# A minibinder against a MerR-type helix-turn-helix protein

The target was an HTH merR-type domain-containing protein from Gammaproteobacteria, possibly a single domain of the full protein.

Target sequence: MKSIDPNVQSQDSSSLTLEQLSIATDTPLRTIRFYIQKGMVDRPLGARKSARYSEKHLEQVLTIRKWQGAGMSLEAIHRLLNEESPQQQQYPEPEPGQVRVVSHITLCRGIDLVVDPQQSGLTSQQLRQLSSSLADLLEQVKG

Starting binder, a 65-residue minibinder: SRPVLELFRRQANLLIEKIKAAKRAGDYELAEIFREILVFVIIAMFRYGEYLEEEEEEEEEEEEQ

This is the structural model for those sequences.
């Protein structure tokens, strides 16, 4: 199903073409596409000729390049990327039509905590204590 | 401002051409130097764009609209 890609019209100057990403990371175009196919790098913004790449894509490819340069196998790198981005373990991939109920807690301006009470096992009281402690910690970190 | 973002993009494109030229000349050390600069320019461009979005593109009256 092809339609006008709204990302083409709303993309600002802070996006990269595939060629720009390839040259900036010293990584062949087909290798970047392979990383995307394997889920090691996120899919691009937009589609096909309108495909654009963000800072996250740049960081993902640079990370893979760094570890390969250090002698790591691609499989090992893929494993490390999953561990450093544990979204699948913390948020199991939802199936289409699945309904989830989550707590959405504001910690401070620009930072929210999203918790699935059933999968986390946290009670409402524990969530409040966690949220309060995190908010205090964030204030200290911000200085 | 958008003019500053366009300057970043222009610089990135110039660096890309320099990298290509250095590689064609077999000067891979120079190509790597330009590539490192290119990464810095791209990151700076992303940071500046993020700053503009977060500040809701507040008026820049100091720079004479």
């Amino acid at each position: 199903m092809k339609s006008i890609d709204p990302n083409v019209q709303s993309q600002d100057s802070s996006s990269l073409t595939l060629e720009q990403l390839s040259i900036a990371t010293d990584t062949p175009l087909r290798t970047i596409r392979f990383y995307i196919q394997k889920g090691m790098v996120d899919r691009p913004l937009g589609a096909r000729k309108s495909a654009r790449y963000s800072e996250k894509h740049l960081e993902q490819v640079l990370t893979i390049r760094k570890w390969q340069g250090a002698g790591m196998s691609l499989e090992a790198i893929h494993r490390l990327l999953n561990e450093e981005s544990p979204q699948q373990q913390q948020y199991p991939e939802p199936e289409p039509g699945q309904v989830r109920v989550v707590s959405h807690i504001t910690l401070c301006r620009g930072i929210d905590l999203v918790v699935d009470p059933q999968q986390s096992g946290l009670t409402s009281q524990q969530l409040r204590q966690l949220s309060s402690s995190l908010a205090d910690l964030l204030e200290q970190v911000k200085g | 401002s958008r003019p500053v973002l366009e300057l970043f993009r222009r610089q990135a494109n110039l660096l890309i051409e320099k990298i290509k030229a250095a590689k064609r000349a077999g000067d891979y050390e120079l190509a790597e130097i330009f590539r490192e600069i290119l990464v810095f320019v791209i990151i700076a461009m992303f940071r500046y764009g993020e700053y503009l979005e977060e500040e809701e593109e507040e008026e820049e009256e100091e720079e004479e609209q």

The site combined a helical stretch around target I23 and A24, a loop through target S14, S15 and L16, and another helix bearing target E55, L58 and E59. The binder faced it with two helices. All structures here were predicted, and every binding outcome reflects computed scoring of their interfaces, not measurement. Residues belong to the binder unless marked as the target's.

## The two helices at the interface

Design 1 combined I16N and R47N. I16, on helix 1, had rested against target Q20 and I23, while R47, on helix 2, formed a salt bridge with target E55. The modelled interface deteriorated. N16 kept only the I23 contact and N47 hardly reached E55, so lost packing, lost charge pairing or both probably contributed.

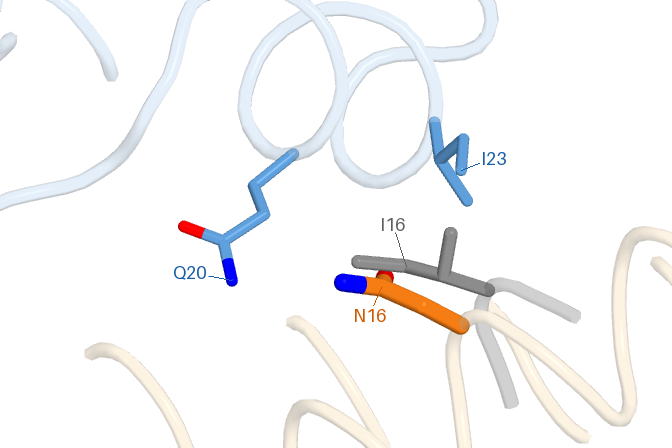
I16N near target Q20 and I23, with the old side chain gray, the new one orange and target residues blue. Each close-up shows one of several predicted models, with close polar atoms joined by dashes; only those that persist from model to model count as bonds in the text.

Design 2 made R9Q and I19V on helix 1, where R9 had grazed target D12 and S13 and I19 lay against target I23. It scored level with the running best and was not kept. Q9 hydrogen-bonded to the backbone of target S15, and the smaller valine still reached I23, apparently preserving the hydrophobic contact.

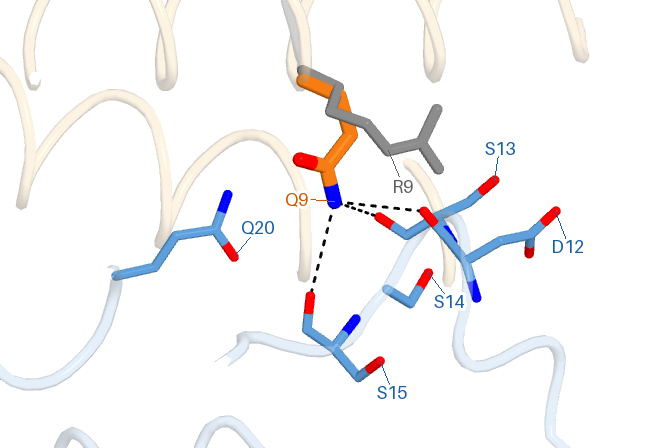
R9Q near target D12, S13 and S15, with the old binder laid onto the new pose.

Design 3 carried R35Q and L38T on helix 2. R35 had hydrogen-bonded to the backbone of target A24 and lain along target A24 and D26, near the like-charged target R65; L38 covered target I23 and A24. Predicted affinity decreased sharply. Q35 kept the hydrogen bond but lost D26, T38 only brushed A24, and V39 lost its contact with A24. The shorter side chains probably left this patch poorly covered.

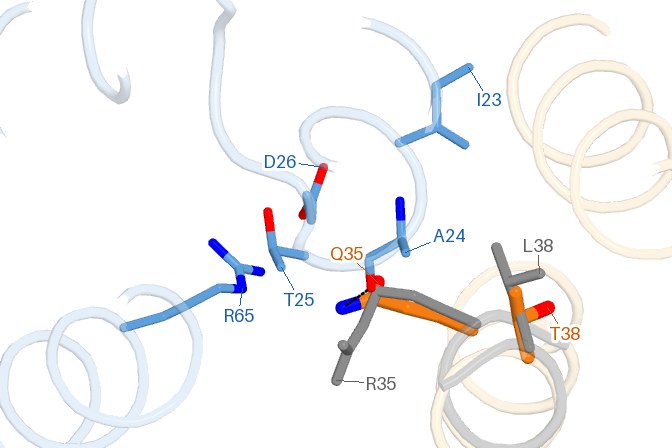
R35Q and L38T around target I23, A24 and D26, with the old binder laid onto the new pose.

## The target loop and the patch around target A24

Design 4 paired L5R with F46V. L5 had touched target S13, and F46 spanned target S14, S15, L16, S54 and E55. The design scored far below the running best. No reliable binding arrangement emerged, perhaps because valine could not fill the space of the ring.

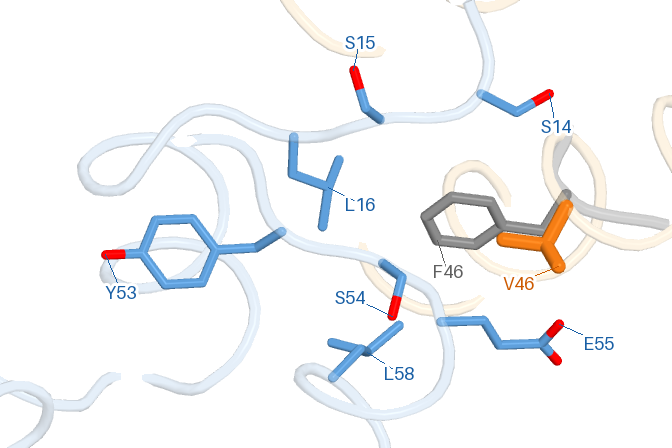
F46V near target S14, L16 and E55, with the variant laid onto the earlier pose.

Design 5 introduced E32H and R35L. E32 had sat near the like-charged target D26 and paired with target R65, while R35 bonded to the backbone of target A24. The modelled interface deteriorated severely, and the binder's placement became uncertain. Leucine has no side-chain hydrogen-bond donor, a plausible cost, though E32H may also have mattered.

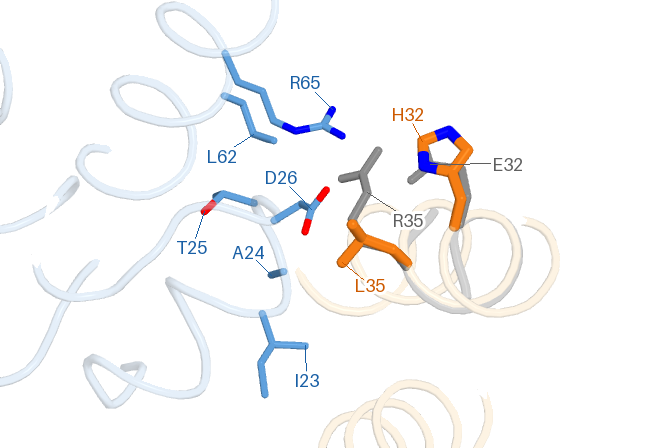
R35L and E32H near target A24, D26 and R65, with the variant laid onto the earlier pose.

Design 6 combined L5E, at the contact with target S13, and F46V, at the ring between target L16 and E55. The pair was expected to reduce affinity greatly, and again the pose was unreliable. Similar results with either charge at position 5 pointed toward F46V, although losing L5 was also common to both designs.

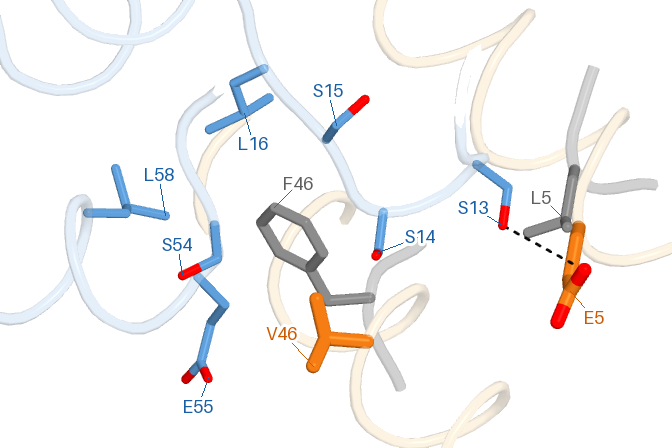
F46V and L5E near target S13, L16 and E55.

Design 7 made R35N and R47K, replacing the arginines that met target A24 and D26 and target E55, respectively. Predicted affinity decreased steeply. The binder could not be placed with confidence. Since lysine preserves the charge at 47, the much shorter, neutral asparagine at 35 was the likelier cause.

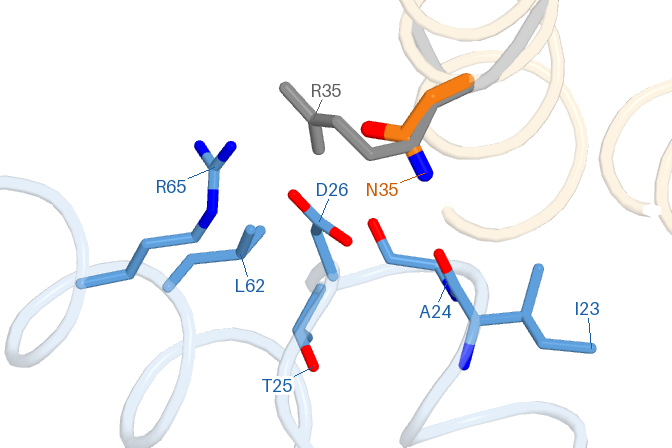
R35N near target A24 and D26, with the variant laid onto the earlier pose.

## Polar contacts and the edges of the site

Design 8 tested K20W and E53Y. K20 had formed a salt bridge with target E19, and E53 had no stable partner on the target. It scored below the running best. The pose shifted, with W20 against target I23 and Y53 against target N7; these aromatic contacts apparently did not make up for the lost ion pair.

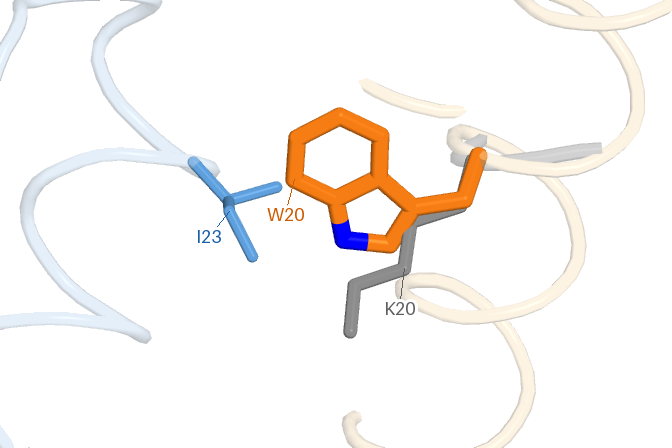
K20W beside target I23, with the old binder laid onto the new pose.

Design 9 joined N13Q to R35L, altering the residues that hydrogen-bonded to target Q20 and to the backbone of target A24. A large decrease in predicted affinity followed, with no dependable pose. This echoed design 5 and cast further suspicion on R35L, without clearing N13Q.

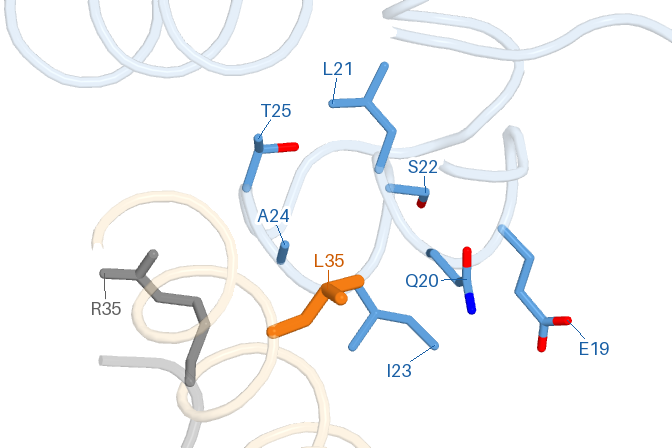
R35L with target Q20, I23 and A24, the variant laid onto the earlier pose.

Design 10 carried E32Y and M45A. E32 had paired with target R65, and M45 lightly touched target S13, S14 and L16. The modelled interface deteriorated badly. Neither new residue held a steady target contact, and the binder shifted. Methionine may have supported the packing beside F46, but the contacts did not clearly explain so large a loss.

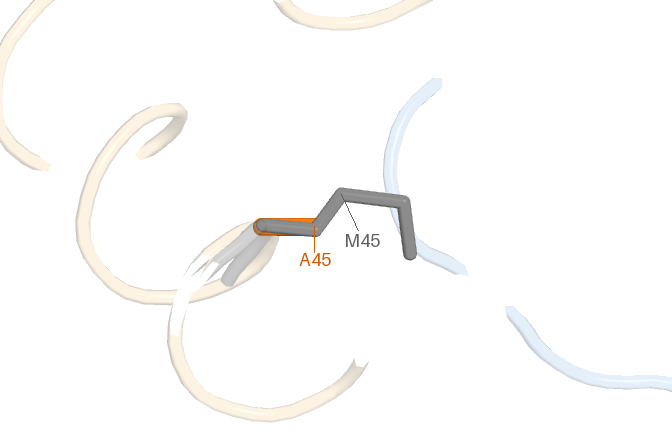
M45A, with the old binder laid onto the new pose and no target residue close enough to draw.

Design 11 made R35E, facing target A24 and D26, and F46K, in the space beside target L16. It scored far below the running best and yielded no trustworthy pose. Glutamate would bring a negative charge toward D26, and lysine would replace a broad hydrophobic ring with a flexible charged chain; either could have been disruptive.

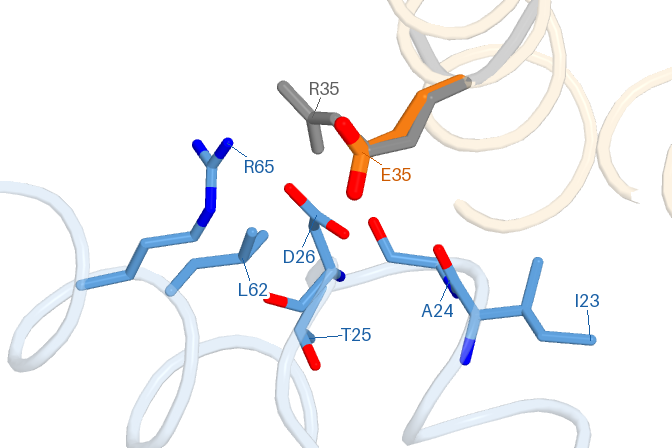
R35E near target A24 and D26, with the variant laid onto the earlier pose.

## Around target E55 and the neighbouring loop

Design 12 combined I33R and E50K. I33 had no lasting target contact, and E50 sat close to the like-charged target E55. The modelled interface improved, and this became the running best, carrying both substitutions forward. Neither new residue made a steady contact, so the gain may have come from relieving repulsion and adding positive charge opposite an acidic site. R35 also lost its proximity to target R65, but that had happened in lower-scoring designs too.

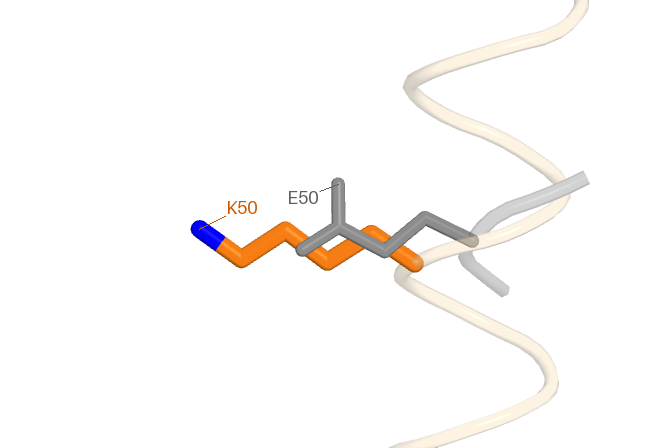
E50K, with no target residue close enough to draw.

Design 13 introduced I16L, against target Q20 and I23, and F46S, at the ring spanning target S14, L16 and E55. Predicted affinity decreased greatly. L16 on the binder kept the isoleucine's contacts, whereas S46 met only target E55, through a hydrogen bond, and the pose shifted. A small polar group seemed a poor replacement for the ring's broad packing.

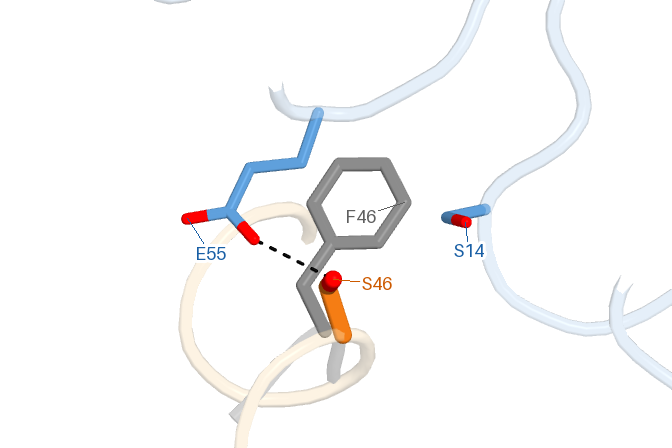
F46S near target S14 and E55, with the old binder laid onto the new pose.

Design 14 paired K23Y with M45Q. K23 had formed a salt bridge with target D26, and M45 skimmed target S13 and L16. It scored far below the running best. In a shifted pose, Y23 hydrogen-bonded to D26 and Q45 to the backbone of S13. These neutral bonds probably could not replace the ion pair, the methionine's hydrophobic bulk, or both.

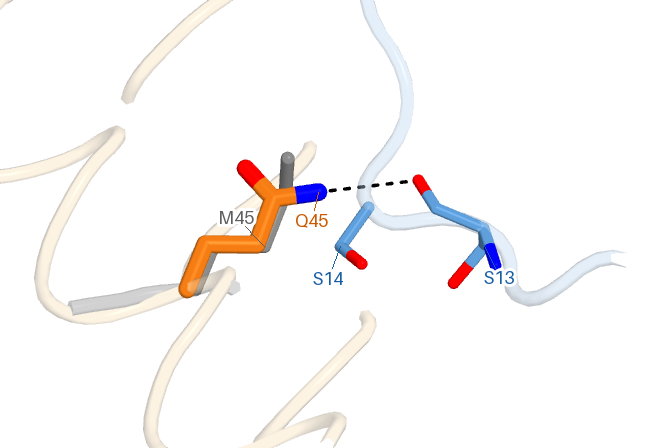
M45Q near target S13 and S14, with the old binder laid onto the new pose.

Design 15 made V39L, which had rested on target A24, and F46R, which had covered target L16 and its neighbours. The modelled interface deteriorated heavily. The binder adopted a different pose, with L39 against target E59 and L62, and R46 paired with target E59 but near the like-charged target K56. Losing the ring or crowding A24 may have displaced it.

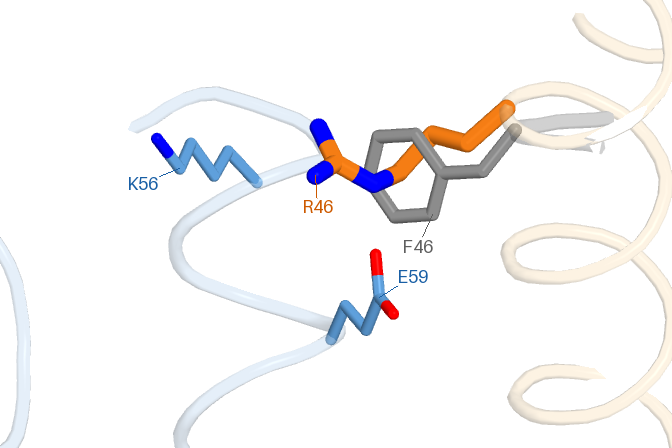
F46R near target K56 and E59, with the old binder laid onto the new pose.

## Helix 2 and the target's acidic residues

Design 16 carried R35F and R47E. R35 still lay along target A24 and D26, and R47 now formed salt bridges with target E55 and E59. These changes were expected to reduce affinity severely, and no convincing pose was found. Phenylalanine cannot supply arginine's hydrogen bond, and a glutamate at 47 would probably repel both former partners.

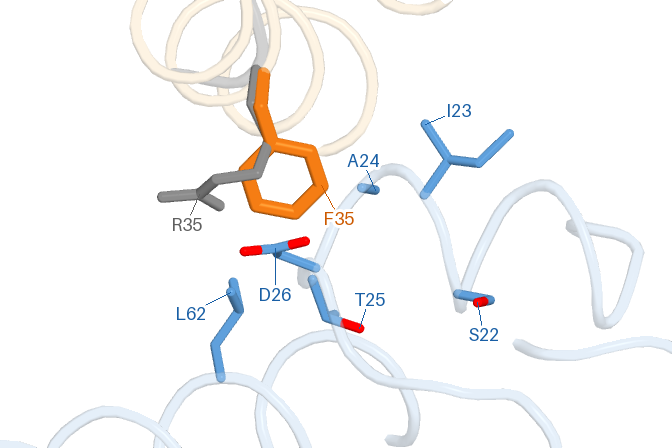
R35F near target A24 and D26, with the variant laid onto the earlier pose.

Design 17 combined F34Y and I43R. F34 had no regular target contact, and I43 only just reached target E55 and L58. Predicted affinity increased, and both substitutions entered the new running best. R43 formed a salt bridge with target E59, while Y34 made no steady contact. Turning a marginal hydrophobic contact into an ion pair was the likelier source of the gain, although neither substitution was tested alone.

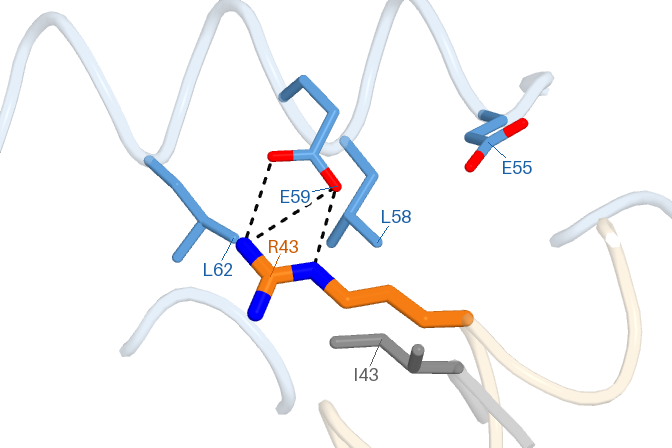
I43R among target E55, L58, E59 and L62.

Design 18 tested R9E and F46Y. R9 by now hydrogen-bonded to the backbone of target S15, and F46 retained its broad contact from target L16 to E55. The design scored below the running best. The pose shifted, leaving E9 against target S13 and Y46 against only target E55. The added hydroxyl may have fitted poorly into the space the ring occupied.

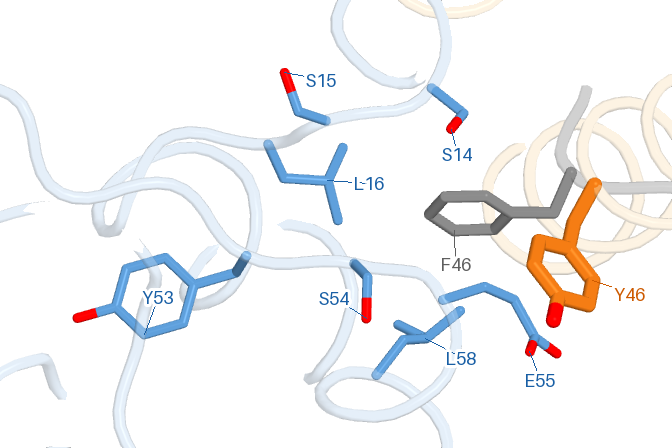
F46Y near target S14, L16 and E55.

Design 19 paired R9E, again removing the bond to target S15, with E59Q at a binder position that had no steady target contact. Predicted affinity was essentially unchanged, and the running best stayed. Neither new residue engaged the target consistently. The R9 bond thus appeared dispensable, suggesting that F46Y drove the loss in design 18.

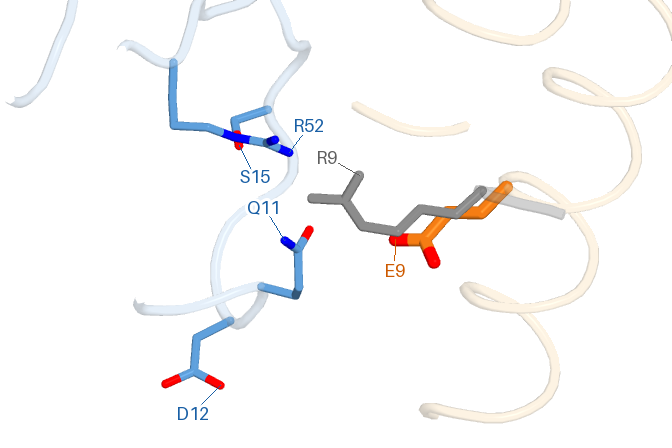
R9E near target D12, S15 and R52.

## The resulting complex

The best overall was design 17, carrying I33R, F34Y, I43R and E50K. It scored above the start and had a confidently predicted interface, in which K50 formed a salt bridge with target E55.

Final sequence: SRPVLELFRRQANLLIEKIKAAKRAGDYELAERYREILVFVIRAMFRYGKYLEEEEEEEEEEEEQ

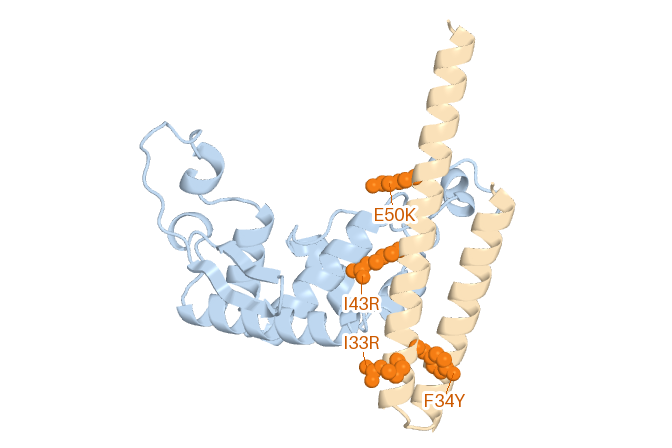
The whole final complex, with the target pale blue, the binder pale orange and side chains that differ from the start as orange spheres.

## What the target wants from a binder

The predictions favor phenylalanine at 46, spanning target S14, S15, L16, S54 and E55, and arginine at 35, bonded to the backbone of target A24 and lying along target D26. Every design replacing either scored lower, though always with a second substitution. Between them, the models favor hydrophobic side chains at 16, 19, 38 and 39 over target I23 and A24, and at 42 against target L16. Methionine at 45 also appears worth keeping, while 9 and 19 tolerated the changes tried.

Around this core, the predictions favor positive side chains facing the target's acids: K20 at target E19, K23 at target D26, R43 at target E59 and K50 at target E55, with N13 hydrogen-bonding to target Q20. They argue against acidic residues facing target E55, shrinking the core's hydrophobic side chains into polar ones, and trading the lysine salt bridges for aromatic contacts.